Researcher: How does a binder cover a stretch of methionines, leucines and aromatic rings while also accommodating the glutamates and arginines around it? That is the problem posed by this site on an ERAP1-like C-terminal domain-containing protein from Rotaria.

The target sequence is: MTDKWIDTLHRDLILSTACQYELNDCIDHAQELFQEWFDPSNNTTEINDREIVYCTNMRLGNRTLFQFLLHQYQITNDLQEISRLQLALACTKDIQLIQYLLEIYFNPKINIIQRQDIFSGIRLICRNSIAINECWSYIRSQWKYLLENFGQSLYFNQFIRDVTGKFNTEQQLSELEVFMEQTMDKVRSMF

The starting design, a 64-residue minibinder with two helices, is: MDFDEAKEKLKTFDKEYEELKKKAREKAKKGDFEPIEEIASFLYDFGILLNSAQELLRDLMERR

Here is the predicted structure of the unmutated complex.
């Protein structure tokens, strides 16, 4: 196994890509593994497969599944499982669940998400293409909060680029220019 | 970063942003939006400057 760890990484990339592109065999397998987990007595999914199985099911899943995964996040003490569950929650295609996730990540008075998990959660949901417009709105309205709490993170620049990197319209250019000039005016007023 | 460094950075950012804005609008007329990513990258740099300026102001208020 140790001599073949590169092959394991290639297998994981292929499986992640196959489920990401919704190949039927990958979807069927992920759903089969996941159905046993709703029995609260056990989770039979192999640890190495959990990340993709959780995400694949949430991508296709409903609000009941979302609530189940969020509850699992709140009760688990395993840091690796917390990471898998946060990634899975971010896979939803339901815009109202995306809006809910963003609201709980950006409102520190809502005590559902642990503080150390907030920025990684924001980064995960803002890579979801369905979430881009909501994330852009939060960047503009919560810029001070983001800078004060996460501006020194090594991932802050990549977070901004994940949201704005595919902008390709006149409206998006205008919004970016307006926001840029507003932030510049704030800096000028300090001098 | 001190106050004078922040002012010099702001002057540089103003000049560079005006050049970038002009470039982005010229390219957008031709359907080319690649300069938007350059503006977004510049926004990150401004965010760092803004955060530094706010820390400077906060420090001055606490010292009395």
């Amino acid at each position: 196994m140790t001599d073949k760890w590169i092959d394991t990484l290639h297998r994981d990339l292929i499986l992640s890509t196959a489920c990401q592109y919704e190949l039927n065999d990958c979807i069927d397998h992920a759903q089969e593994l996941f159905q046993e987990w709703f029995d609260p007595s056990n989770n039979t999914t192999e640890i190495n497969d959990r990340e993709i199985v959780y995400c694949t099911n949430m991508r296709l899943g409903n609000r009941t599944l979302f609530q189940f995964l969020l509850h699992q996040y709140q009760i688990t003490n395993d840091l690796q499982e917390i990471s898998r569950l946060q990634l899975a929650l971010a896979c939803t295609k339901d815009i109202q669940l995306i809006q809910y996730l963003l609201e709980i990540y950006f409102n520190p008075k809502i005590n559902i998400i642990q503080r150390q998990d907030i920025f990684s959660g924001i980064r995960l949901i803002c890579r979801n293409s369905i979430a881009i417009n909501e994330c852009w709105s939060y960047i503009r309205s919560q810029w001070k909060y983001l800078l004060e709490n996460f501006g020194q993170s090594l991932y802050f620049n990549q977070f901004i680029r994940d949201v704005t990197g595919k902008f390709n319209t006149e409206q998006q250019l205008s919004e970016l220019e307006v926001f840029m000039e507003q932030t510049m005016d704030k800096v000028r007023s300090m001098f | 970063m001190d106050f004078d460094e922040a002012k010099e950075k702001l002057k540089t950012f103003d000049k560079e942003y005006e050049e970038l804005k002009k470039k982005a609008r010229e390219k957008a007329k031709k359907g080319d939006f690649e300069p938007i990513e350059e503006i977004a990258s510049f926004l990150y740099d401004f965010g760092i400057l803004l955060n530094s300026a706010q820390e400077l102001l906060r420090d001055l208020m606490e010292r009395r």

Modeller: The complexes are modelled, so structures and binding outcomes alike are predictions rather than measurements. Each step makes substitutions in the working design, the best binder so far.

Researcher: The first step is Lys21Arg with Ser41Asn. Lys21 forms a salt bridge with target Glu181, and Ser41 grazes target Arg161. I'm curious whether the predicted hold becomes firmer.

Modeller: Yes, firmer, and both are kept. Arg21 lies against target Glu177, while Asn41 hydrogen-bonds to Arg161. Either might outweigh the loss of the salt bridge and of binder Tyr17's hydrogen bond to Glu181.

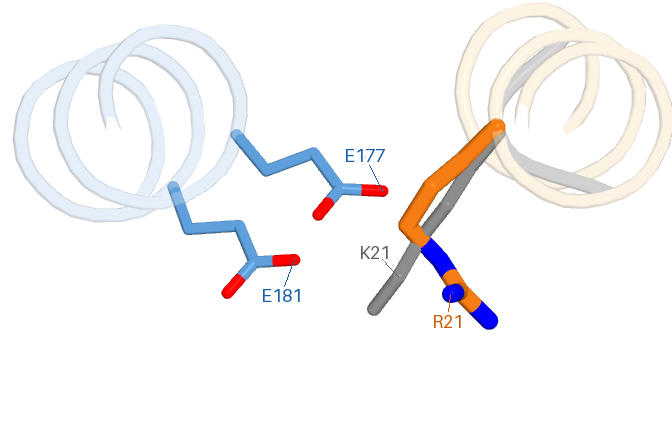
Lys21Arg near target Glu177 and Glu181, with the old side chain gray, the new one orange and target residues blue. Throughout, dashed lines are the polar contacts of just the one model drawn; only those that persist from model to model count as bonds in the text.

Researcher: Ala6 touches target Phe191, and Phe46 rests on target Met180 and Met184. Can Ala6Val with Phe46Ile out-bind the working design?

Modeller: It is predicted to, so both carry forward. Val6 still meets Phe191, Ile46 adds target Thr183, and binder Phe13 now reaches both methionines. Removing the bulky ring may let the helices settle closer, though Val6 could also contribute.

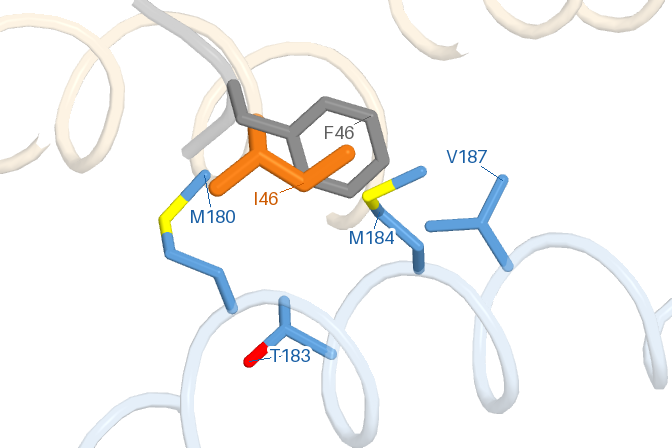
Phe46Ile among target Met180, Thr183, Met184 and Val187.

Researcher: Next come Asp14Lys, Gln54Met and Arg58Glu. Asp14 pairs with target Arg188, Gln54 touches target Met190, and Arg58 has no steady partner. Is the variant weaker or stronger?

Modeller: Stronger, the prediction says, and all three stay. Met54 adds target Lys144, Lys14 lies on target Met184, and Glu58 remains free. Extra packing may compensate for trading a salt bridge for two neighboring positive charges.

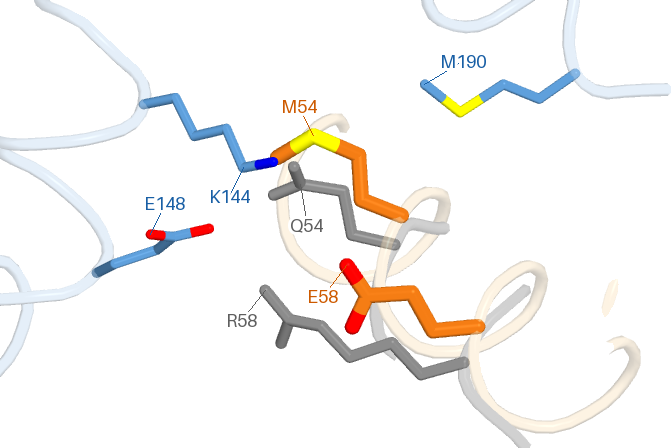
Gln54Met and Arg58Glu with target Lys144, Glu148 and Met190.

Researcher: Val6 touches target Phe191. Tyr44 packs against target Phe156 and Asn157 and hydrogen-bonds to the Gly151 backbone. Will the target be bound less tightly after Val6Ala and Tyr44Met?

Modeller: Yes, less tightly in the model, so neither is adopted. Both keep their packing partners, but methionine has no hydroxyl for that hydrogen bond. The smaller alanine may cost something too.

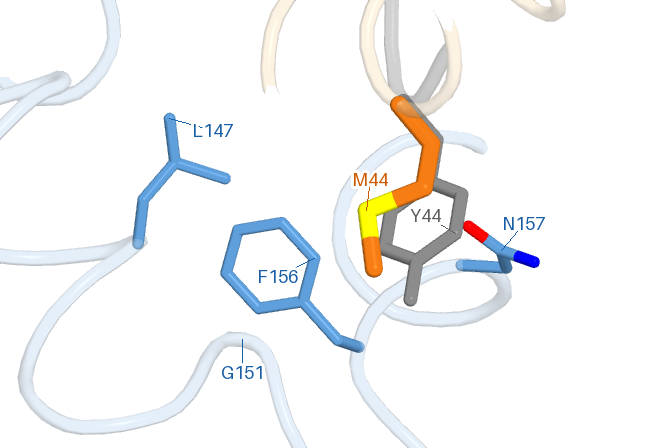
Tyr44Met beside target Leu147, Gly151, Phe156 and Asn157.

Researcher: Consider Tyr17Asn, Arg21Asn, Leu43Met and Ala53Gln. On the target, Tyr17 covers Met180, Glu181 and Met184, Arg21 meets Glu177, Leu43 sits among nonpolar residues including Trp143 and Phe179, and Ala53 touches Met190. Do these leave it held more firmly?

Modeller: No, predicted binding is far weaker, and the set is dropped. No reliable arrangement emerges, so there are no new contacts to read. Stripping a ring from the methionines is one plausible cause among several.

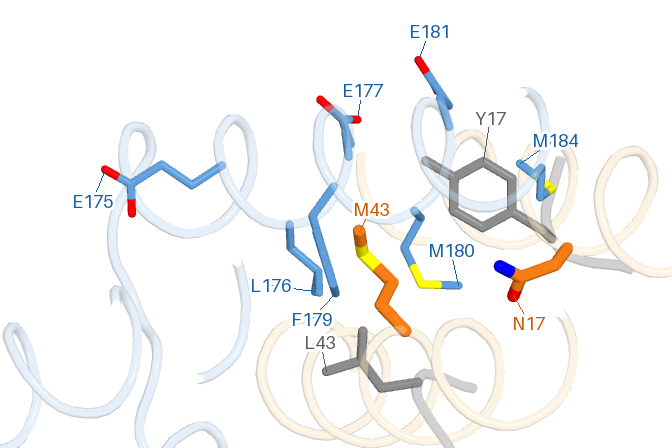
Leu43Met and Tyr17Asn, overlaid on the earlier pose, near target Leu176, Phe179, Met180, Glu181 and Met184.

Researcher: What about Tyr17Trp, Ile39Lys, Gly47Leu and Met54Tyr? Tyr17 has those same partners, Ile39 touches target Leu176, Gly47 skims target Trp143 and Leu147, and Met54 meets target Lys144 and Met190. Can this variant out-bind the working design?

Modeller: No, it is predicted to fall far short and is discarded. Its placement is too uncertain to interpret. A lysine charge against Leu176 could be costly, but no single substitution can be blamed.

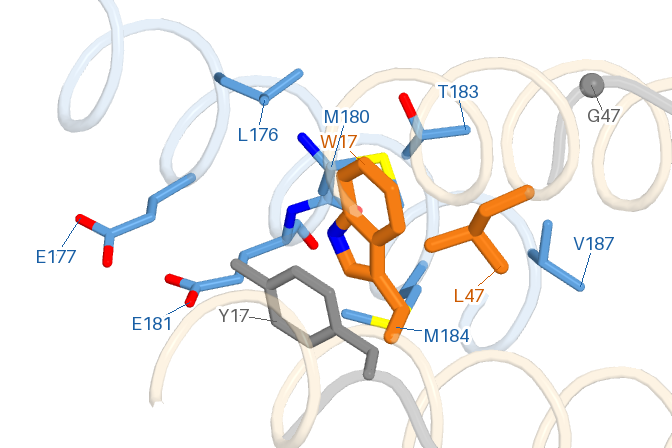
Tyr17Trp and Gly47Leu, overlaid on the earlier pose, with target residues including Met180, Glu181, Met184 and Val187.

Researcher: Now take Ala40Ser, Gly47Leu, Ile48Val and Met54Gln. Ala40 only brushes target Ile160, Thr164 and Leu176, Ile48 has no steady contact, and Gly47 and Met54 are as before. Weaker partner or stronger?

Modeller: Stronger, by the prediction, and all four enter the working design. Ser40 hydrogen-bonds to target Thr164 and the backbone at Arg161 and Gly165. Leu47 packs against target Trp143, Asn157 and Ile160. Val48 grazes Asn157, and Gln54 keeps only Met190. A small hydroxyl finding partners and a leucine filling empty space are both credible gains. Leucine at 47 is evidently tolerated, at least in this company.

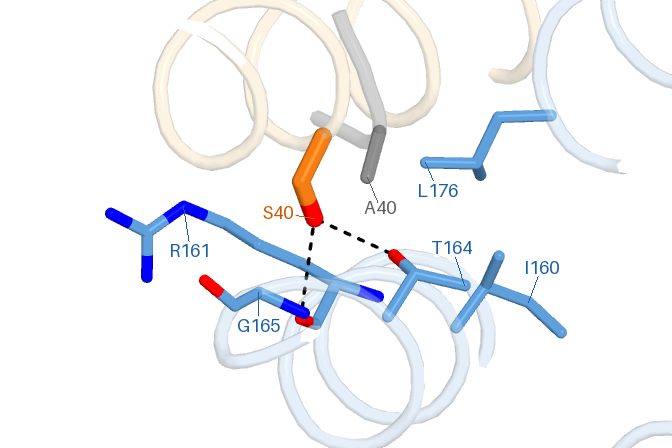
Ala40Ser among target Ile160, Arg161, Thr164, Gly165 and Leu176.

Researcher: Tyr44 now lies along target Asn157, Gln158 and Arg161, with Leu47 nearby on Trp143. Does binding loosen after Tyr44Leu and Leu47Tyr?

Modeller: Yes, greatly in the model, so the exchange is rejected. Leu44 reaches only target Phe156, Tyr47 meets target Trp143 and Phe179, and binder Ser40 loses its backbone hydrogen bonds. Tyrosine probably suits the polar rim better, and may displace the helix when placed deeper.

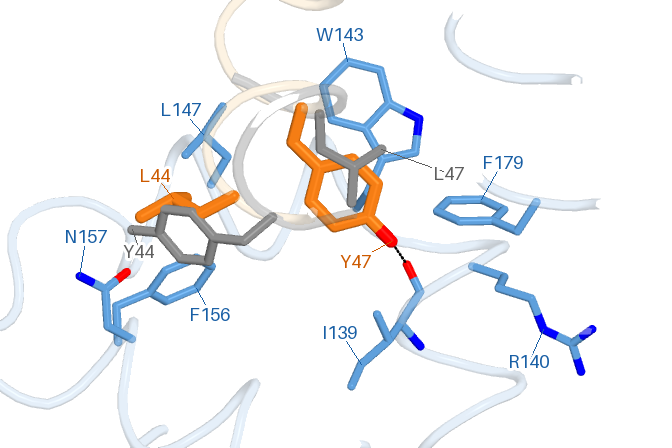
Leu47Tyr and Tyr44Leu, with the old binder overlaid on the new pose, near target Trp143, Phe156, Asn157 and Phe179.

Researcher: The next step combines Phe3Ala, Arg25Gln and Lys29Ala. Phe3 touches target Phe191, Arg25 bridges target Glu170 and Glu177 and hydrogen-bonds to Ser174, and Lys29 is free. I wonder whether the hold becomes firmer.

Modeller: No, the computed hold is much weaker, and none is kept. The binder sits differently, with no steady contact from the three new residues. Glutamine lacks the charge to pair with those glutamates and alanine lacks Phe3's reach, so two anchors may go at once.

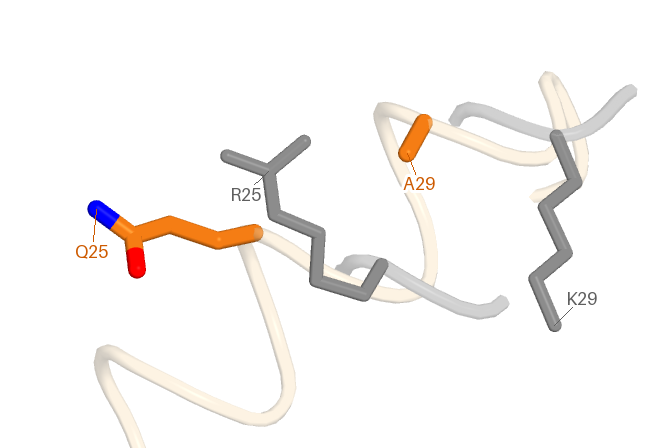
Arg25Gln and Lys29Ala, with the old binder overlaid on the new pose.

Researcher: Can Arg25Met, Ile46Val, Ala53Ser and Glu55Ala beat the working design? Besides Arg25's bridges, Ile46 contacts target Met180, Thr183, Met184 and Val187, Ala53 touches target Met190, and Glu55 grazes target Gln152.

Modeller: No, the prediction falls far short, and they are set aside. The model finds no dependable complex. Losing Arg25's charge is again a suspect, though thinner nonpolar packing at 46 or 53 could matter.

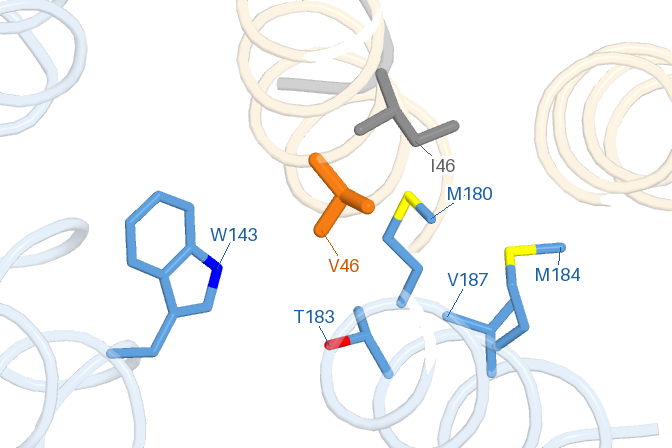
Ile46Val near target Trp143, Met180, Thr183, Met184 and Val187.

Researcher: Lys7 lies against target Phe191, and Phe33 covers the target's Asn168, Thr169 and Glu170. Do Lys7Phe and Phe33Lys make a weaker or stronger partner?

Modeller: Much weaker, the model suggests, so both are dropped. The binder shifts, and neither new residue holds a contact. A flexible lysine may poorly replace a flat ring on that loop, even with a glutamate nearby.

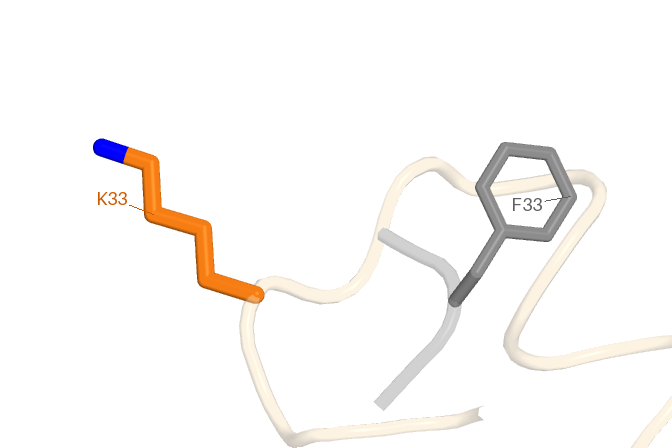
Phe33Lys, with the old binder overlaid on the new pose.

Researcher: With Lys7 on target Phe191 and Glu58 just brushing target Gln152, will binding be looser after Lys7Arg and Glu58Met?

Modeller: No, it is predicted to be about equally tight, and the working design stands. Arg7 keeps Phe191, while Met58 has no steady partner. Arginine presumably offers the ring a long side chain much as lysine does.

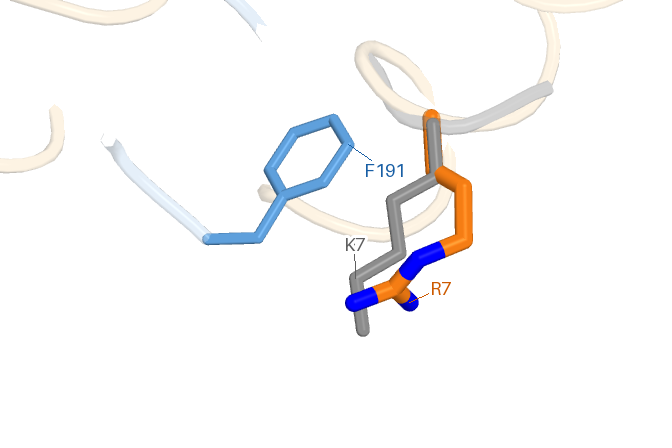
Lys7Arg beside target Phe191.

Researcher: Ile36 nestles against target Phe167, Leu173 and Leu176, and Ala53 against target Met190. Would Ile36Val with Ala53His hold the target more firmly?

Modeller: No, far less firmly in the prediction, and neither survives. Val36 retains only Leu173, His53 moves to target Phe191, and binder Leu10 loses target Met184 and Arg188. Valine seems too short for its hollow, and histidine may crowd the other end.

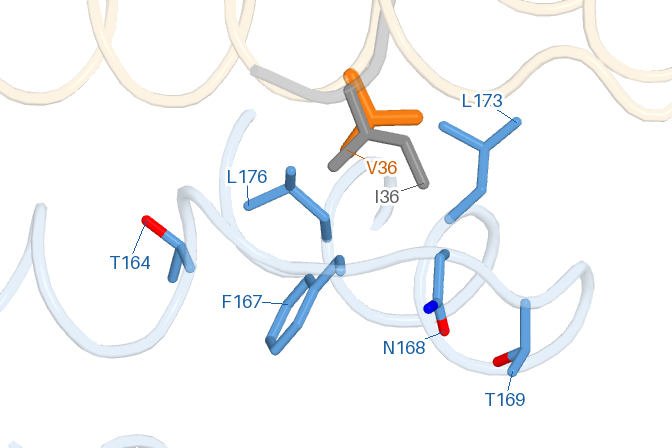
Ile36Val with target residues including Phe167, Leu173 and Leu176.

Researcher: Returning to Lys7 on target Phe191 and Phe33 on the target's Asn168 loop, can Lys7Ser with Phe33Trp out-bind the working design?

Modeller: No, modelled binding falls short, so they are not adopted. Ser7 still touches Phe191, and Trp33 keeps the loop, adding target Leu173 and a hydrogen bond to the Asn168 backbone. Those gains don't explain the decline. Binder Leu10 leaving Phe191 and Arg25 losing target Ser174 might.

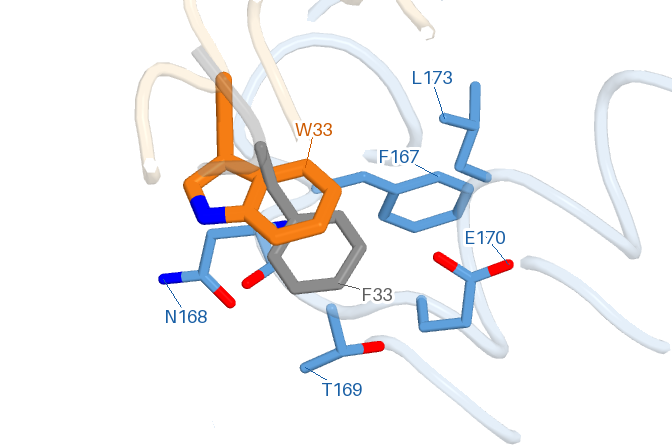
Phe33Trp against target Phe167, Asn168, Thr169, Glu170 and Leu173.

Researcher: From the same contacts at 7 and 33, plus Ile39 on target Leu176, are Lys7Leu, Phe33Leu and Ile39Val weakening or strengthening?

Modeller: Greatly weakening, as predicted here, and all are discarded. Leu7 and Val39 keep their partners, but Leu33 scarcely reaches target Asn168, and binder Arg25 loses its bridge to Glu170. The loop seems to prefer an aromatic face, although 33 never changes alone.

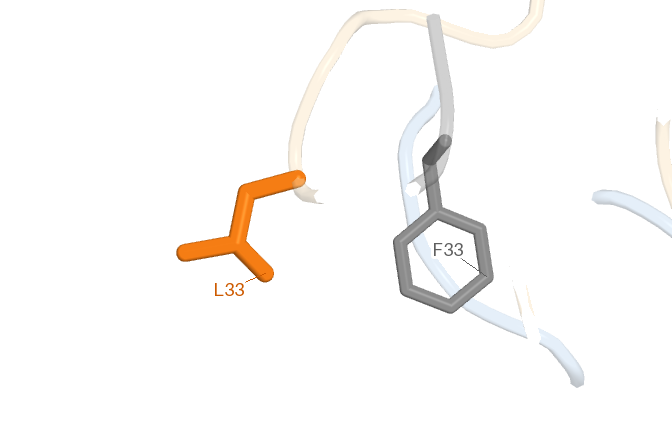
Phe33Leu, with the old binder overlaid on the new pose.

Researcher: Leu49 touches target Val187, and Leu50 contacts target Leu147, Lys186, Val187 and Met190. Is the target bound less tightly after Leu49Ile and Leu50Gln?

Modeller: Yes, less tightly by the prediction, so neither is kept. Ile49 retains Val187. Gln50 also keeps it, but trades its other partners for target Trp143 and Thr183, while binder Ser40 loses its backbone hydrogen bonds. A polar amide probably fits this greasy patch poorly.

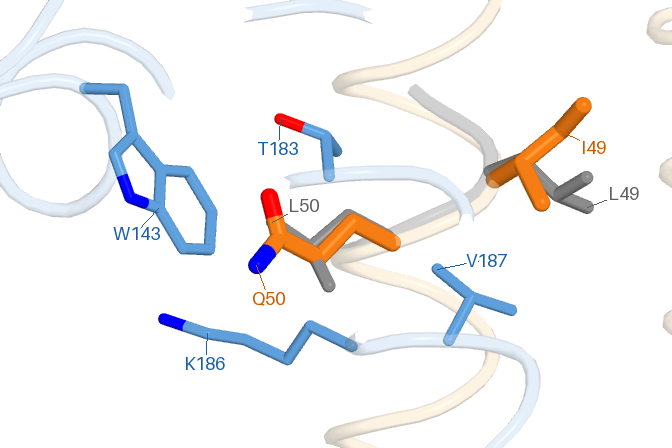
Leu50Gln and Leu49Ile, with the old binder overlaid on the new pose, near target Trp143, Thr183, Lys186 and Val187.

Researcher: Which design comes out best overall?

Modeller: The one from the Ser40 and Leu47 step, with a confidently modelled interface and far better predicted binding than the start. It carries Ala6Val, Asp14Lys, Lys21Arg, Ala40Ser, Ser41Asn, Phe46Ile, Gly47Leu, Ile48Val and Arg58Glu.

Its sequence is: MDFDEVKEKLKTFKKEYEELRKKAREKAKKGDFEPIEEISNFLYDILVLLNSAQELLEDLMERR

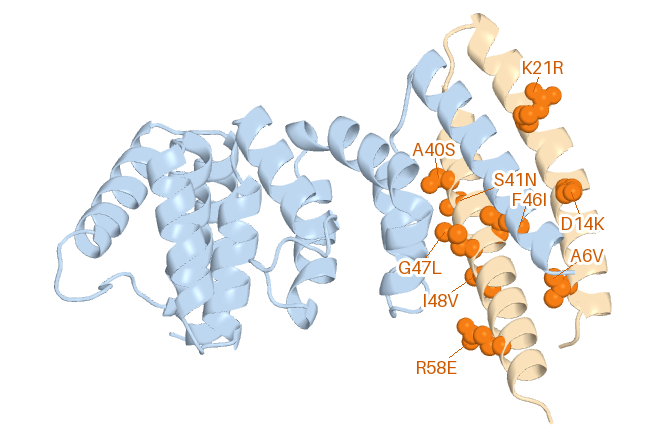
The final complex, with the target pale blue, the binder pale orange and side chains that differ from the start as orange spheres.

Researcher: So what does this target want from a binder?

Modeller: The predictions favor a nonpolar core with polar anchors at its edges, though substitutions come in groups, so individual preferences are inferences. On the binder's second helix, isoleucines at 36, 39 and 46 and leucines at 43, 47 and 50 cover the target's hydrophobic surface. On the first, Phe3, Val6 and Leu10 gather around target Phe191, while Phe13 and Tyr17 cover target Met180 and Met184.

At the edges, the models favor binder arginines at 21 and 25 facing the glutamates, phenylalanine at 33 on the loop, a small hydroxyl at 40 and tyrosine at 44. They disfavor variants that neutralize Arg25, remove the rings at 33 or 44, shorten the core isoleucines, enlarge Ala53, or put polar side chains at 39 or 50.